The surface this binder covers combines helix faces, the edge of a β-sheet and the loops around them. It belongs to a DUF4174 domain-containing protein from Ferruginibacter sp., and the binder is a 91-residue helical miniprotein. All structures and effects on binding here are computed, and none has been tested experimentally.

Target sequence: MNQMIFFSTMIVCLSGIVSSDTDKRQLLLFTQNKDTGLAEKQLAIWTEAQAEMQERDLTITVIAGNELLYKKYKVDSQTDFTVILLGKDGIEKLRTQNLLTANKLFALIDAMPMRRQEMRKKEKNQ

Starting binder: DREIRKKLPLLALIAQIAVRPTFPLSDEFRLRMFKRFAELAKEIKKMGDKKAIKITKEIAKEALKLAEKNLGKELFKKAKKILEKALKELQ

Folding the sequences together gives this model.
Amino acid sequence: MNQMIFFSTMIVCLSGIVSSDTDKRQLLLFTQNKDTGLAEKQLAIWTEAQAEMQERDLTITVIAGNELLYKKYKVDSQTDFTVILLGKDGIEKLRTQNLLTANKLFALIDAMPMRRQEMRKKEKNQ
Amino acid sequence: DREIRKKLPLLALIAQIAVRPTFPLSDEFRLRMFKRFAELAKEIKKMGDKKAIKITKEIAKEALKLAEKNLGKELFKKAKKILEKALKELQ
Repeated sequence: MNQMIFFSTMIVCLSGIVSSDTDKRQLLLFTQNKDTGLAEKQLAIWTEAQAEMQERDLTITVIAGNELLYKKYKVDSQTDFTVILLGKDGIEKLRTQNLLTANKLFALIDAMPMRRQEMRKKEKNQ
Repeated sequence: DREIRKKLPLLALIAQIAVRPTFPLSDEFRLRMFKRFAELAKEIKKMGDKKAIKITKEIAKEALKLAEKNLGKELFKKAKKILEKALKELQ
């Protein structure tokens, strides 16, 4: 049995960062090599809410020490911590340098038109 | 135990971050994730939950296999030392 996958299912491969992946919402976590404290706290928040994250098709990619991606997403290399949410359309929906609580993340996603449509579709299929 | 239900998913996620070759991470960051894995494994061992310890050992073995397959030679040498030490301490 692959226990790693059983206990954490939110990770997507790097290729998902290259836009046009329309079945997943992407959380990009930019962190420093030296101090991973905020990144670890953020990951703990998200793993605690893993079921709700999965229900919203959320995936996580961690980025550290990659100048091209820092430039591509215009992330300040001097900032210790940045979280970016990309919608299923690949468009940036949120950017913050502060811890992103599960409640705030879900409230933002649940207000999106595509998410509201998904929720209506799930209600009809019940 | 609530602490076990929190620590195992986080430990599994950290292991996946450390060994996934497609994540855009420096070797330095990956080593910190392996070290953090070992710290969490030690915390789980101290809690004395035999089932959680067994699962942690299995994740460490999976991480060792993936590190050998996916990571560069020098990084794997360092990760192997960390993971094998963690496995011995989980015995």

Each design edits the template, meaning the best binder so far, and is compared with it.

## Design 1: P9M and F29A

Problem: What happens to binding with P9M and F29A?

Solution: Predicted binding falls sharply, and no reliable pose emerges. The binder's Pro9 only grazes the target, but Phe29, in helix 2, rests against target Thr31, Asn33, Thr36, Val62 and Ala64. Alanine probably leaves that space empty, though losing proline may also alter helix 1.

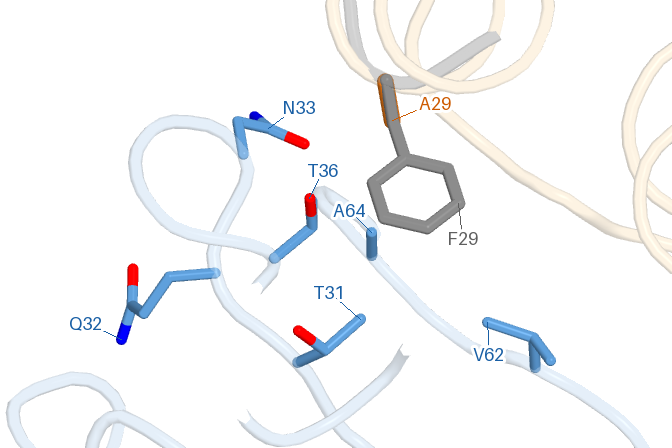
F29A overlaid on the template's pose near target Thr31, Val62 and Ala64, with the old side chain gray, the new one orange and target residues blue. Throughout, dashed lines are the polar contacts of just the one model drawn; a bond that most other predictions lack is treated as absent in the text.

## Design 2: L25K and I59V

Problem: How would you characterise the effect of L25K and I59V?

Solution: Very unfavourable: the model cannot place the binder confidently. Leu25, in the loop after helix 1, covers target Val62, Ile63 and Ala64, a nonpolar patch that probably suits a charge poorly. Valine also shortens helix 3's Ile59, which meets target Gln3 and Met4.

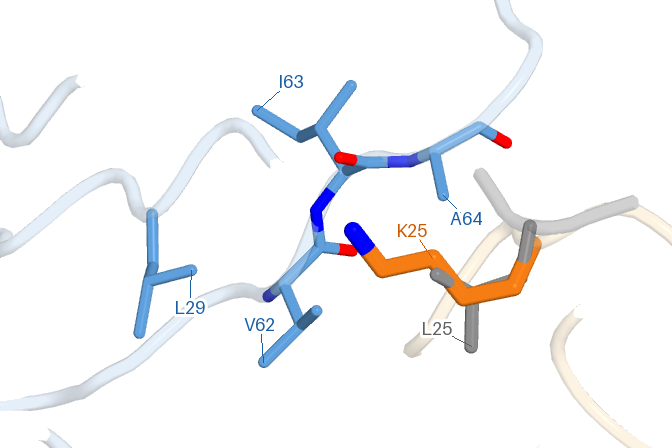
L25K overlaid on the template's pose, beside target Val62, Ile63 and Ala64.

## Design 3: Q16M and I17Q

Problem: If we introduce Q16M and I17Q, should the binder improve?

Solution: No, expect a steep decline, with no dependable pose. In helix 1, Gln16 hydrogen-bonds to the backbone of target Met4 and Ser8, while Ile17 sits against target Leu43 and Val62. Swapping their polar and greasy characters plausibly mismatches both sites.

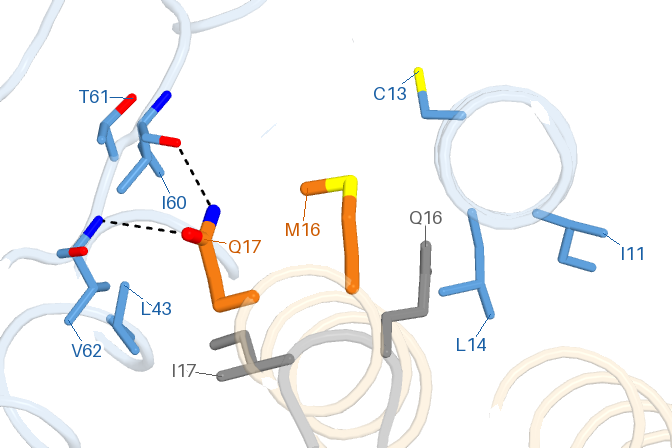
Q16M and I17Q near target Ile11, Leu43 and Val62.

## Design 4: T22S and L25Q

Problem: Do T22S and L25Q help or hurt?

Solution: They hurt badly in the prediction, leaving the pose uncertain. The binder's Thr22 contacts target Cys13 and Leu14 and hydrogen-bonds to the latter's backbone. Serine keeps the hydroxyl but drops a methyl, while glutamine, like lysine earlier, puts a polar group where Leu25 covers nonpolar residues.

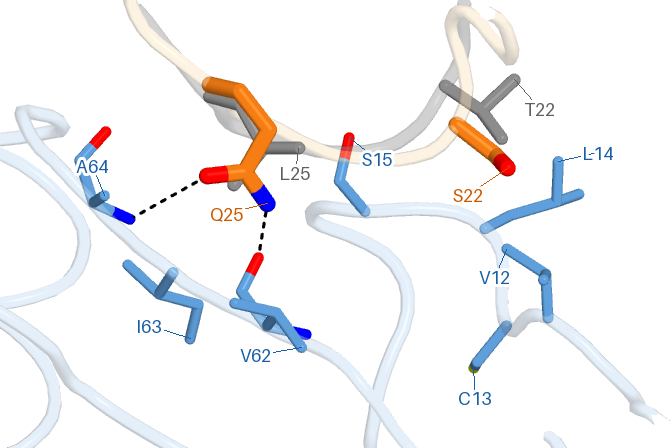
T22S and L25Q with target Cys13, Leu14, Val62 and Ile63.

## Design 5: I17Y and R20D

Problem: What do I17Y and R20D do to binding?

Solution: Modelled binding drops steeply, without a trustworthy pose. Tyrosine may be too bulky for Ile17's place against target Leu43 and Val62. Aspartate reverses the charge of the loop's Arg20, which only brushes target Ile11 and Val12.

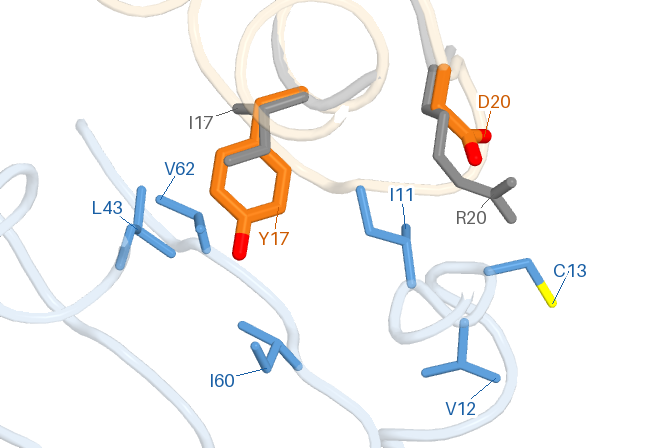
I17Y and R20D overlaid on the template's pose, near target Val12, Leu43 and Val62.

## Design 6: S26G and R32P

Problem: How would you describe the effect of S26G and R32P?

Solution: Strongly unfavourable, with no convincing pose predicted. The binder's Ser26 hydrogen-bonds to target Asn33 and pairs backbones with Ala64, while Arg32 bonds to the backbone of target Asn33 and Lys34. Both edits remove side-chain hydrogen bonding, and glycine may loosen the loop while proline distorts helix 2.

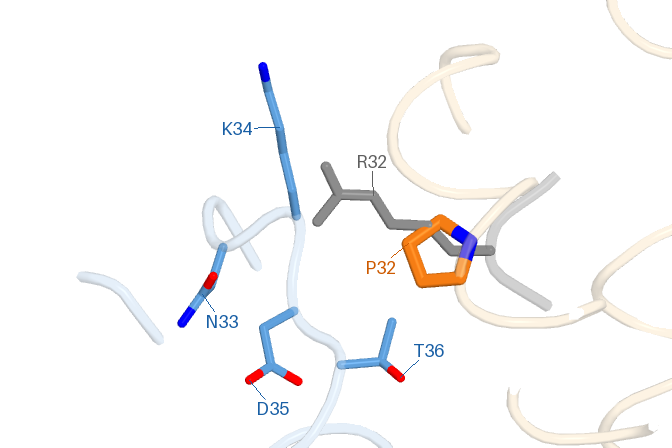
R32P beside target Asn33, Lys34 and Thr36.

## Design 7: Q16Y and E62D

Problem: Should we expect an improvement from Q16Y and E62D?

Solution: No, expect a decline. The binder's Tyr16 lies against target Met4, Ser8 and Leu14 but loses glutamine's hydrogen bonds to the backbone. In helix 3, the shorter Asp62 still touches target Asn2 but gives up glutamate's bonds to the Gln3 and Met4 backbone. New packing apparently fails to repay these losses.

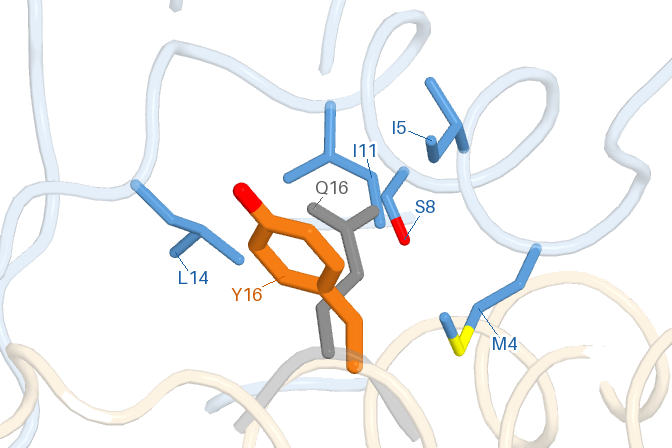
Q16Y with target Met4, Ser8 and Leu14.

## Design 8: A12L and F29Y

Problem: Do A12L and F29Y help or hurt?

Solution: They help greatly in the prediction, and this design becomes the template. The pose shifts: helix 1's Ala12 touched target Met4 and Phe7, whereas Leu12 reaches Ile11 and Leu14. The binder's Tyr29 keeps target Thr31, Asn33 and Ala64, trading Thr36 and Val62 for Gln32. Leucine adds nonpolar surface and tyrosine may suit the partly polar surroundings, but neither can take the credit alone.

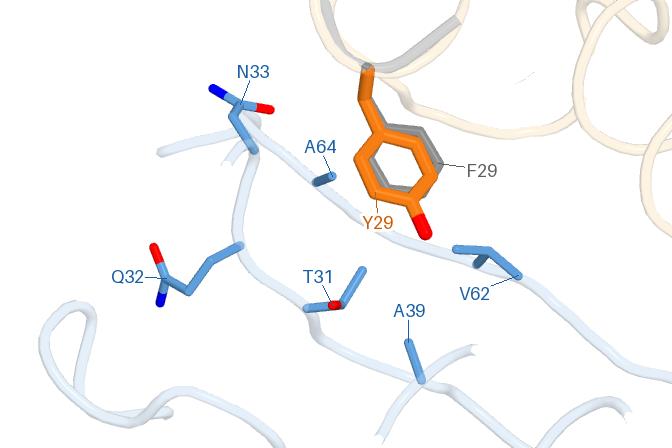
F29Y near target Thr31, Gln32, Asn33 and Ala64, with the old binder overlaid on the new pose.

## Design 9: E28P and R32F

Problem: What happens to binding with E28P and R32F?

Solution: Predicted binding decreases sharply, and the pose becomes unreliable. The binder's Glu28 and Arg32 both lean on target Asn33, and Arg32 bonds to the backbone of Gln32 and Asn33. Phenylalanine's ring cannot make those bonds, and proline may disturb the start of helix 2.

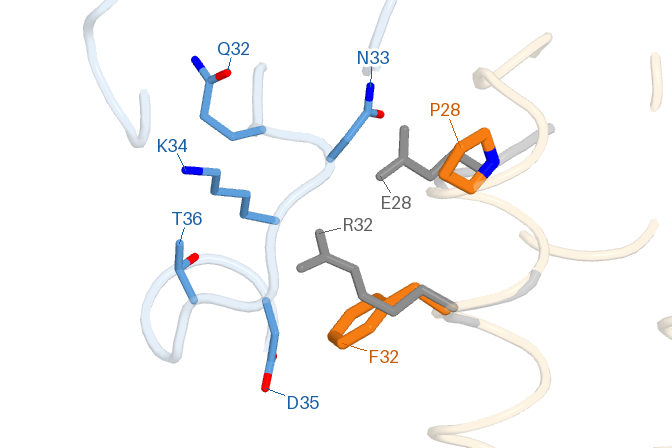
E28P and R32F overlaid on the template's pose, near target Gln32, Asn33 and Lys34.

## Design 10: L10H and E28D

Problem: How would you characterise the effect of L10H and E28D?

Solution: Very unfavourable for modelled binding. Helix 1's Leu10 nestles against target Glu40, Leu43 and Ala44. Histidine gains a hydrogen bond to Glu40 but leaves the other two, and the binder's shorter Asp28 loses target Asn33. The pose shifts, suggesting that one new bond cannot replace the packing.

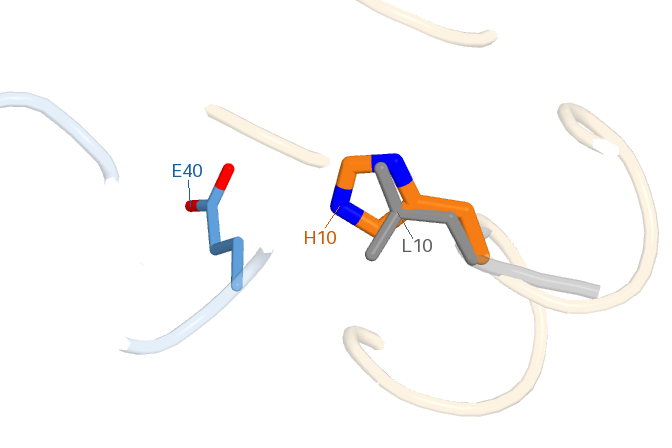
L10H beside target Glu40, with the old binder overlaid on the new pose.

## Design 11: F23Q and R32Y

Problem: If we introduce F23Q and R32Y, should the binder improve?

Solution: Yes, improvement is expected, and this becomes the template. The loop's Phe23 lay against target Val18, Thr61 and Val62; Gln23 instead hydrogen-bonds to the backbone of Ile60 and Val62. An amide plausibly suits a strand edge with exposed backbone groups. As the pose shifts, the binder's Tyr32 packs against target Lys34 and bonds to its backbone, replacing arginine's bonds to Gln32 and Asn33. The binder's Glu28 also gains a salt bridge to Lys34. Either edit could drive the gain.

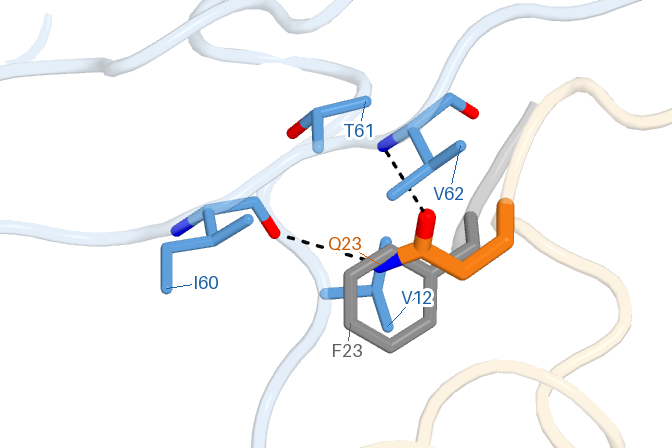
F23Q with target Ile60, Thr61 and Val62, the old binder overlaid on the new pose.

## Design 12: P9A and L40I

Problem: Do P9A and L40I help or hurt?

Solution: Neither: predicted binding is about the same, so the template stays. Binder position 9 skims target Thr47 before and after, as position 40 in helix 2 skims target Glu40. Such marginal contacts probably leave room for modest substitutions.

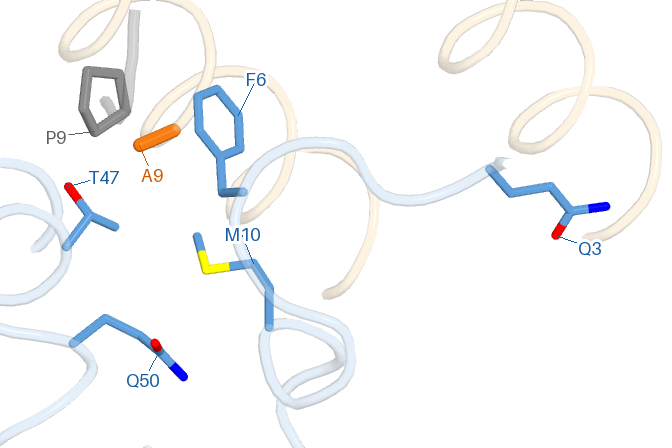
P9A near target Gln3, Thr47 and Gln50.

## Design 13: L13Y and R36F

Problem: What do L13Y and R36F do to binding?

Solution: Predicted binding decreases. Helix 1's Tyr13 keeps leucine's contacts with target Leu43 and Thr47 and adds a bond to the Ile60 backbone. Helix 2's Phe36 touches target Glu40 but cannot form arginine's salt bridge. The pose shifts and the binder's Ile17 leaves target Leu43, so both lost charge pairing and extra bulk may contribute.

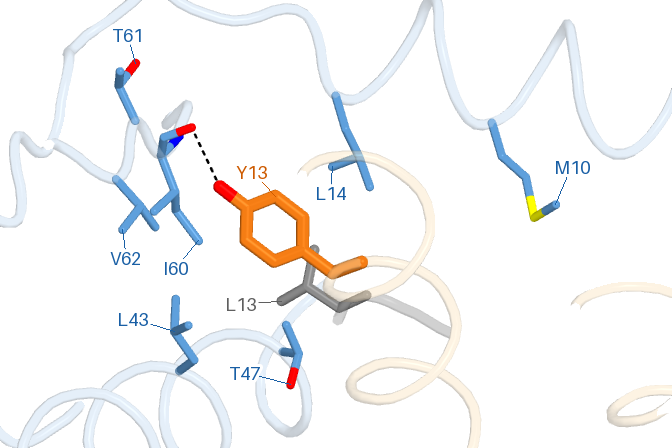
L13Y with target Leu43, Thr47 and Ile60.

## Design 14: L12A and Y29A

Problem: How would you describe the effect of L12A and Y29A?

Solution: Strongly unfavourable, as the model finds no secure pose. In this template, Leu12 meets target Phe7, and Tyr29 meets target Thr31, Lys34 and Ala64. The starting binder docks with Ala12, while both designs with Ala29 lose their pose, so the missing ring is the likelier cause.

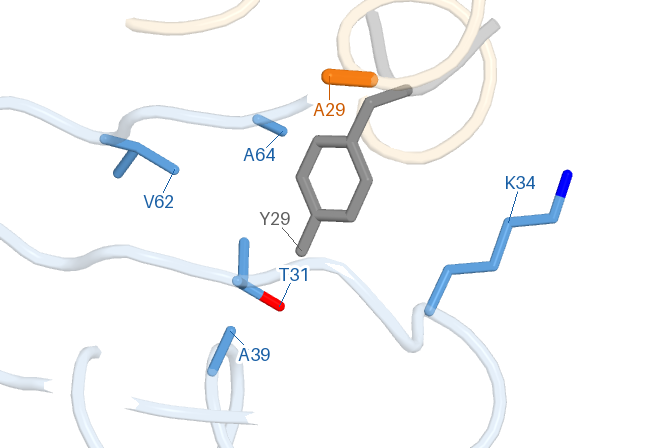
Y29A overlaid on the template's pose, near target Thr31, Lys34 and Ala64.

## Design 15: R20L and A63R

Problem: Should we expect an improvement from R20L and A63R?

Solution: No, expect a large decline and an uncertain pose. The binder's Arg20 rests on target Val12, and helix 3's Ala63 has no lasting target contact. Contacts explain little here, though arginine in place of a small alanine might crowd the binder's own fold.

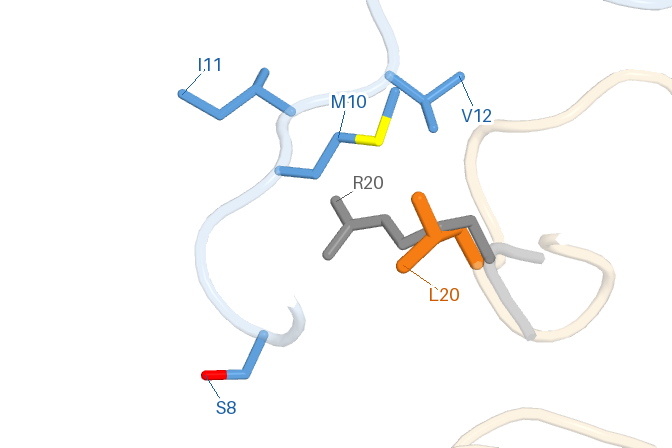
R20L overlaid on the template's pose, near target Met10, Ile11 and Val12.

## Design 16: K6Y and P24V

Problem: Do K6Y and P24V help or hurt?

Solution: They hurt predicted binding badly. Helix 1's Tyr6 touches target Glu48 as lysine did, but without the complementary charge. The loop's Val24 keeps proline's contact with target Leu69 and backbone bond to Ala64, yet loses Thr61, Val62 and Ile63. The pose shifts and the binder's Gln23 loses its bonds to Ile60 and Val62, suggesting that proline shapes the loop to fit the strand.

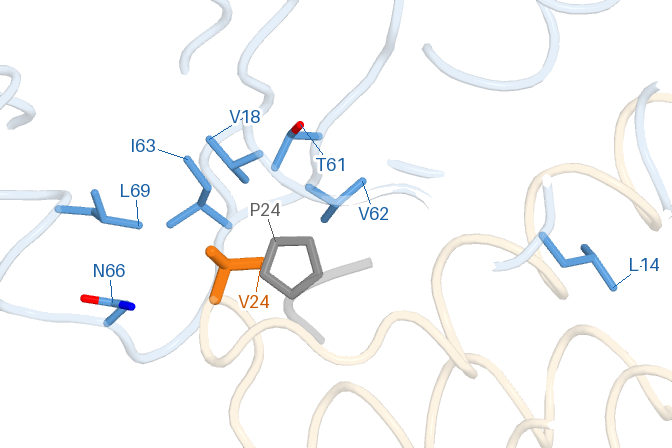
P24V with target Thr61, Val62, Ile63 and Leu69.

## Design 17: R20Y and Y32R

Problem: What happens to binding with R20Y and Y32R?

Solution: Modelled binding falls steeply as the pose shifts. Binder position 20 moves from target Val12 to Leu14. Arg32 bonds to the backbone of target Asn33 and Asp35 instead of Lys34, which also loses the binder's Glu28 and Tyr29. Earlier templates accommodate Arg32, so the cause may be Tyr20 or the changed context.

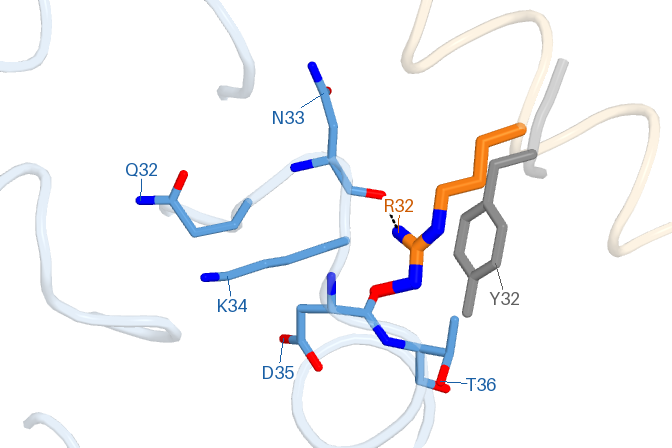
Y32R beside target Asn33, Lys34 and Asp35.

## Design 18: R20K and E58R

Problem: How would you characterise the effect of R20K and E58R?

Solution: Very unfavourable in the prediction. The binder's Lys20 keeps arginine's charge but loses target Val12. Helix 3's Glu58 had no stable target contact, and Arg58 only grazes target Met1. The pose shifts, breaking the bond from Gln23 to the target's Ile60 backbone. The edited residues' slight contacts hardly explain so large a drop.

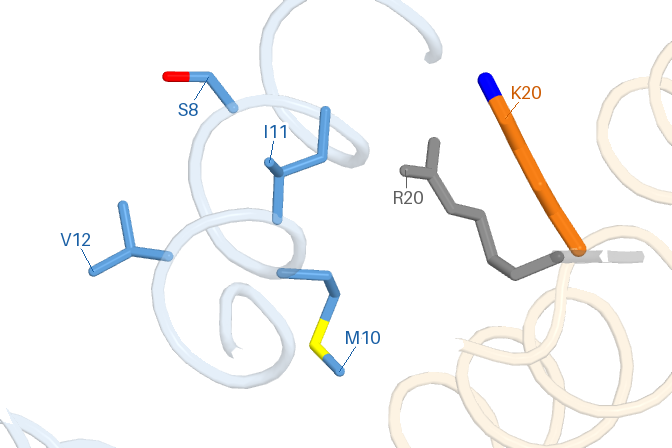
R20K near target Met10, Ile11 and Val12.

## Design 19: L25V and E28Q

Problem: If we introduce L25V and E28Q, should the binder improve?

Solution: No, expect no meaningful change, and the template stays. The binder's Val25 keeps target Val62 and Ile63 and adds Ala64, consistent with this patch preferring nonpolar side chains. Gln28 trades glutamate's salt bridge with target Lys34 for contact with Asn33, so that bridge appears dispensable here.

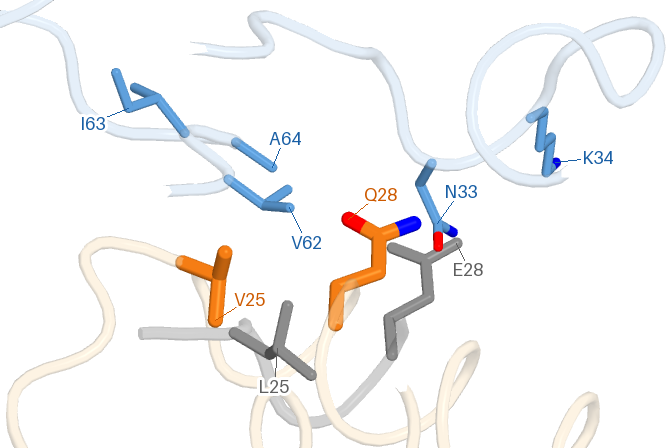
L25V and E28Q with target Asn33, Lys34, Val62 and Ile63.

## What this target wants

The best binder is design 11, which carries A12L, F23Q, F29Y and R32Y. It has a confidently modelled interface and is predicted to bind far better than the start.

Final binder: DREIRKKLPLLLLIAQIAVRPTQPLSDEYRLYMFKRFAELAKEIKKMGDKKAIKITKEIAKEALKLAEKNLGKELFKKAKKILEKALKELQ

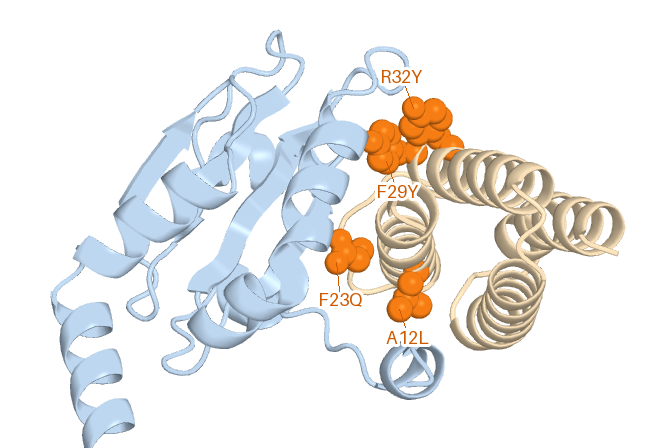
The final complex, with the target pale blue, the binder pale orange and side chains that differ from the start as orange spheres.

Because the edits come in pairs, preferences at single positions are inferences. Along binder helix 1, the predictions favor aliphatic side chains: Leu10, Leu13 and Ile17 around target Leu43, and Leu12 against target Phe7.

In the binder's loop, they favor Gln23 bonding to the target's strand edge, a rigid Pro24, and leucine or valine at 25. The backbones of Pro24 and Ser26 pair with target Ala64. Arg20 is worth keeping, since every design replacing it fares far worse, though its contacts don't show why.

In helix 2, the predictions favor an aromatic ring at 29, tyrosine at 32 against target Lys34, and Arg36 opposite target Glu40. Binder positions 9 and 40 tolerate alanine and isoleucine, and 28 tolerates glutamine. They argue against polar residues at 10, 17 or 25, tyrosine at 13 or 17, alanine at 29 and proline in helix 2, and against accepting a new hydrogen bond at the cost of the packing around target Leu43.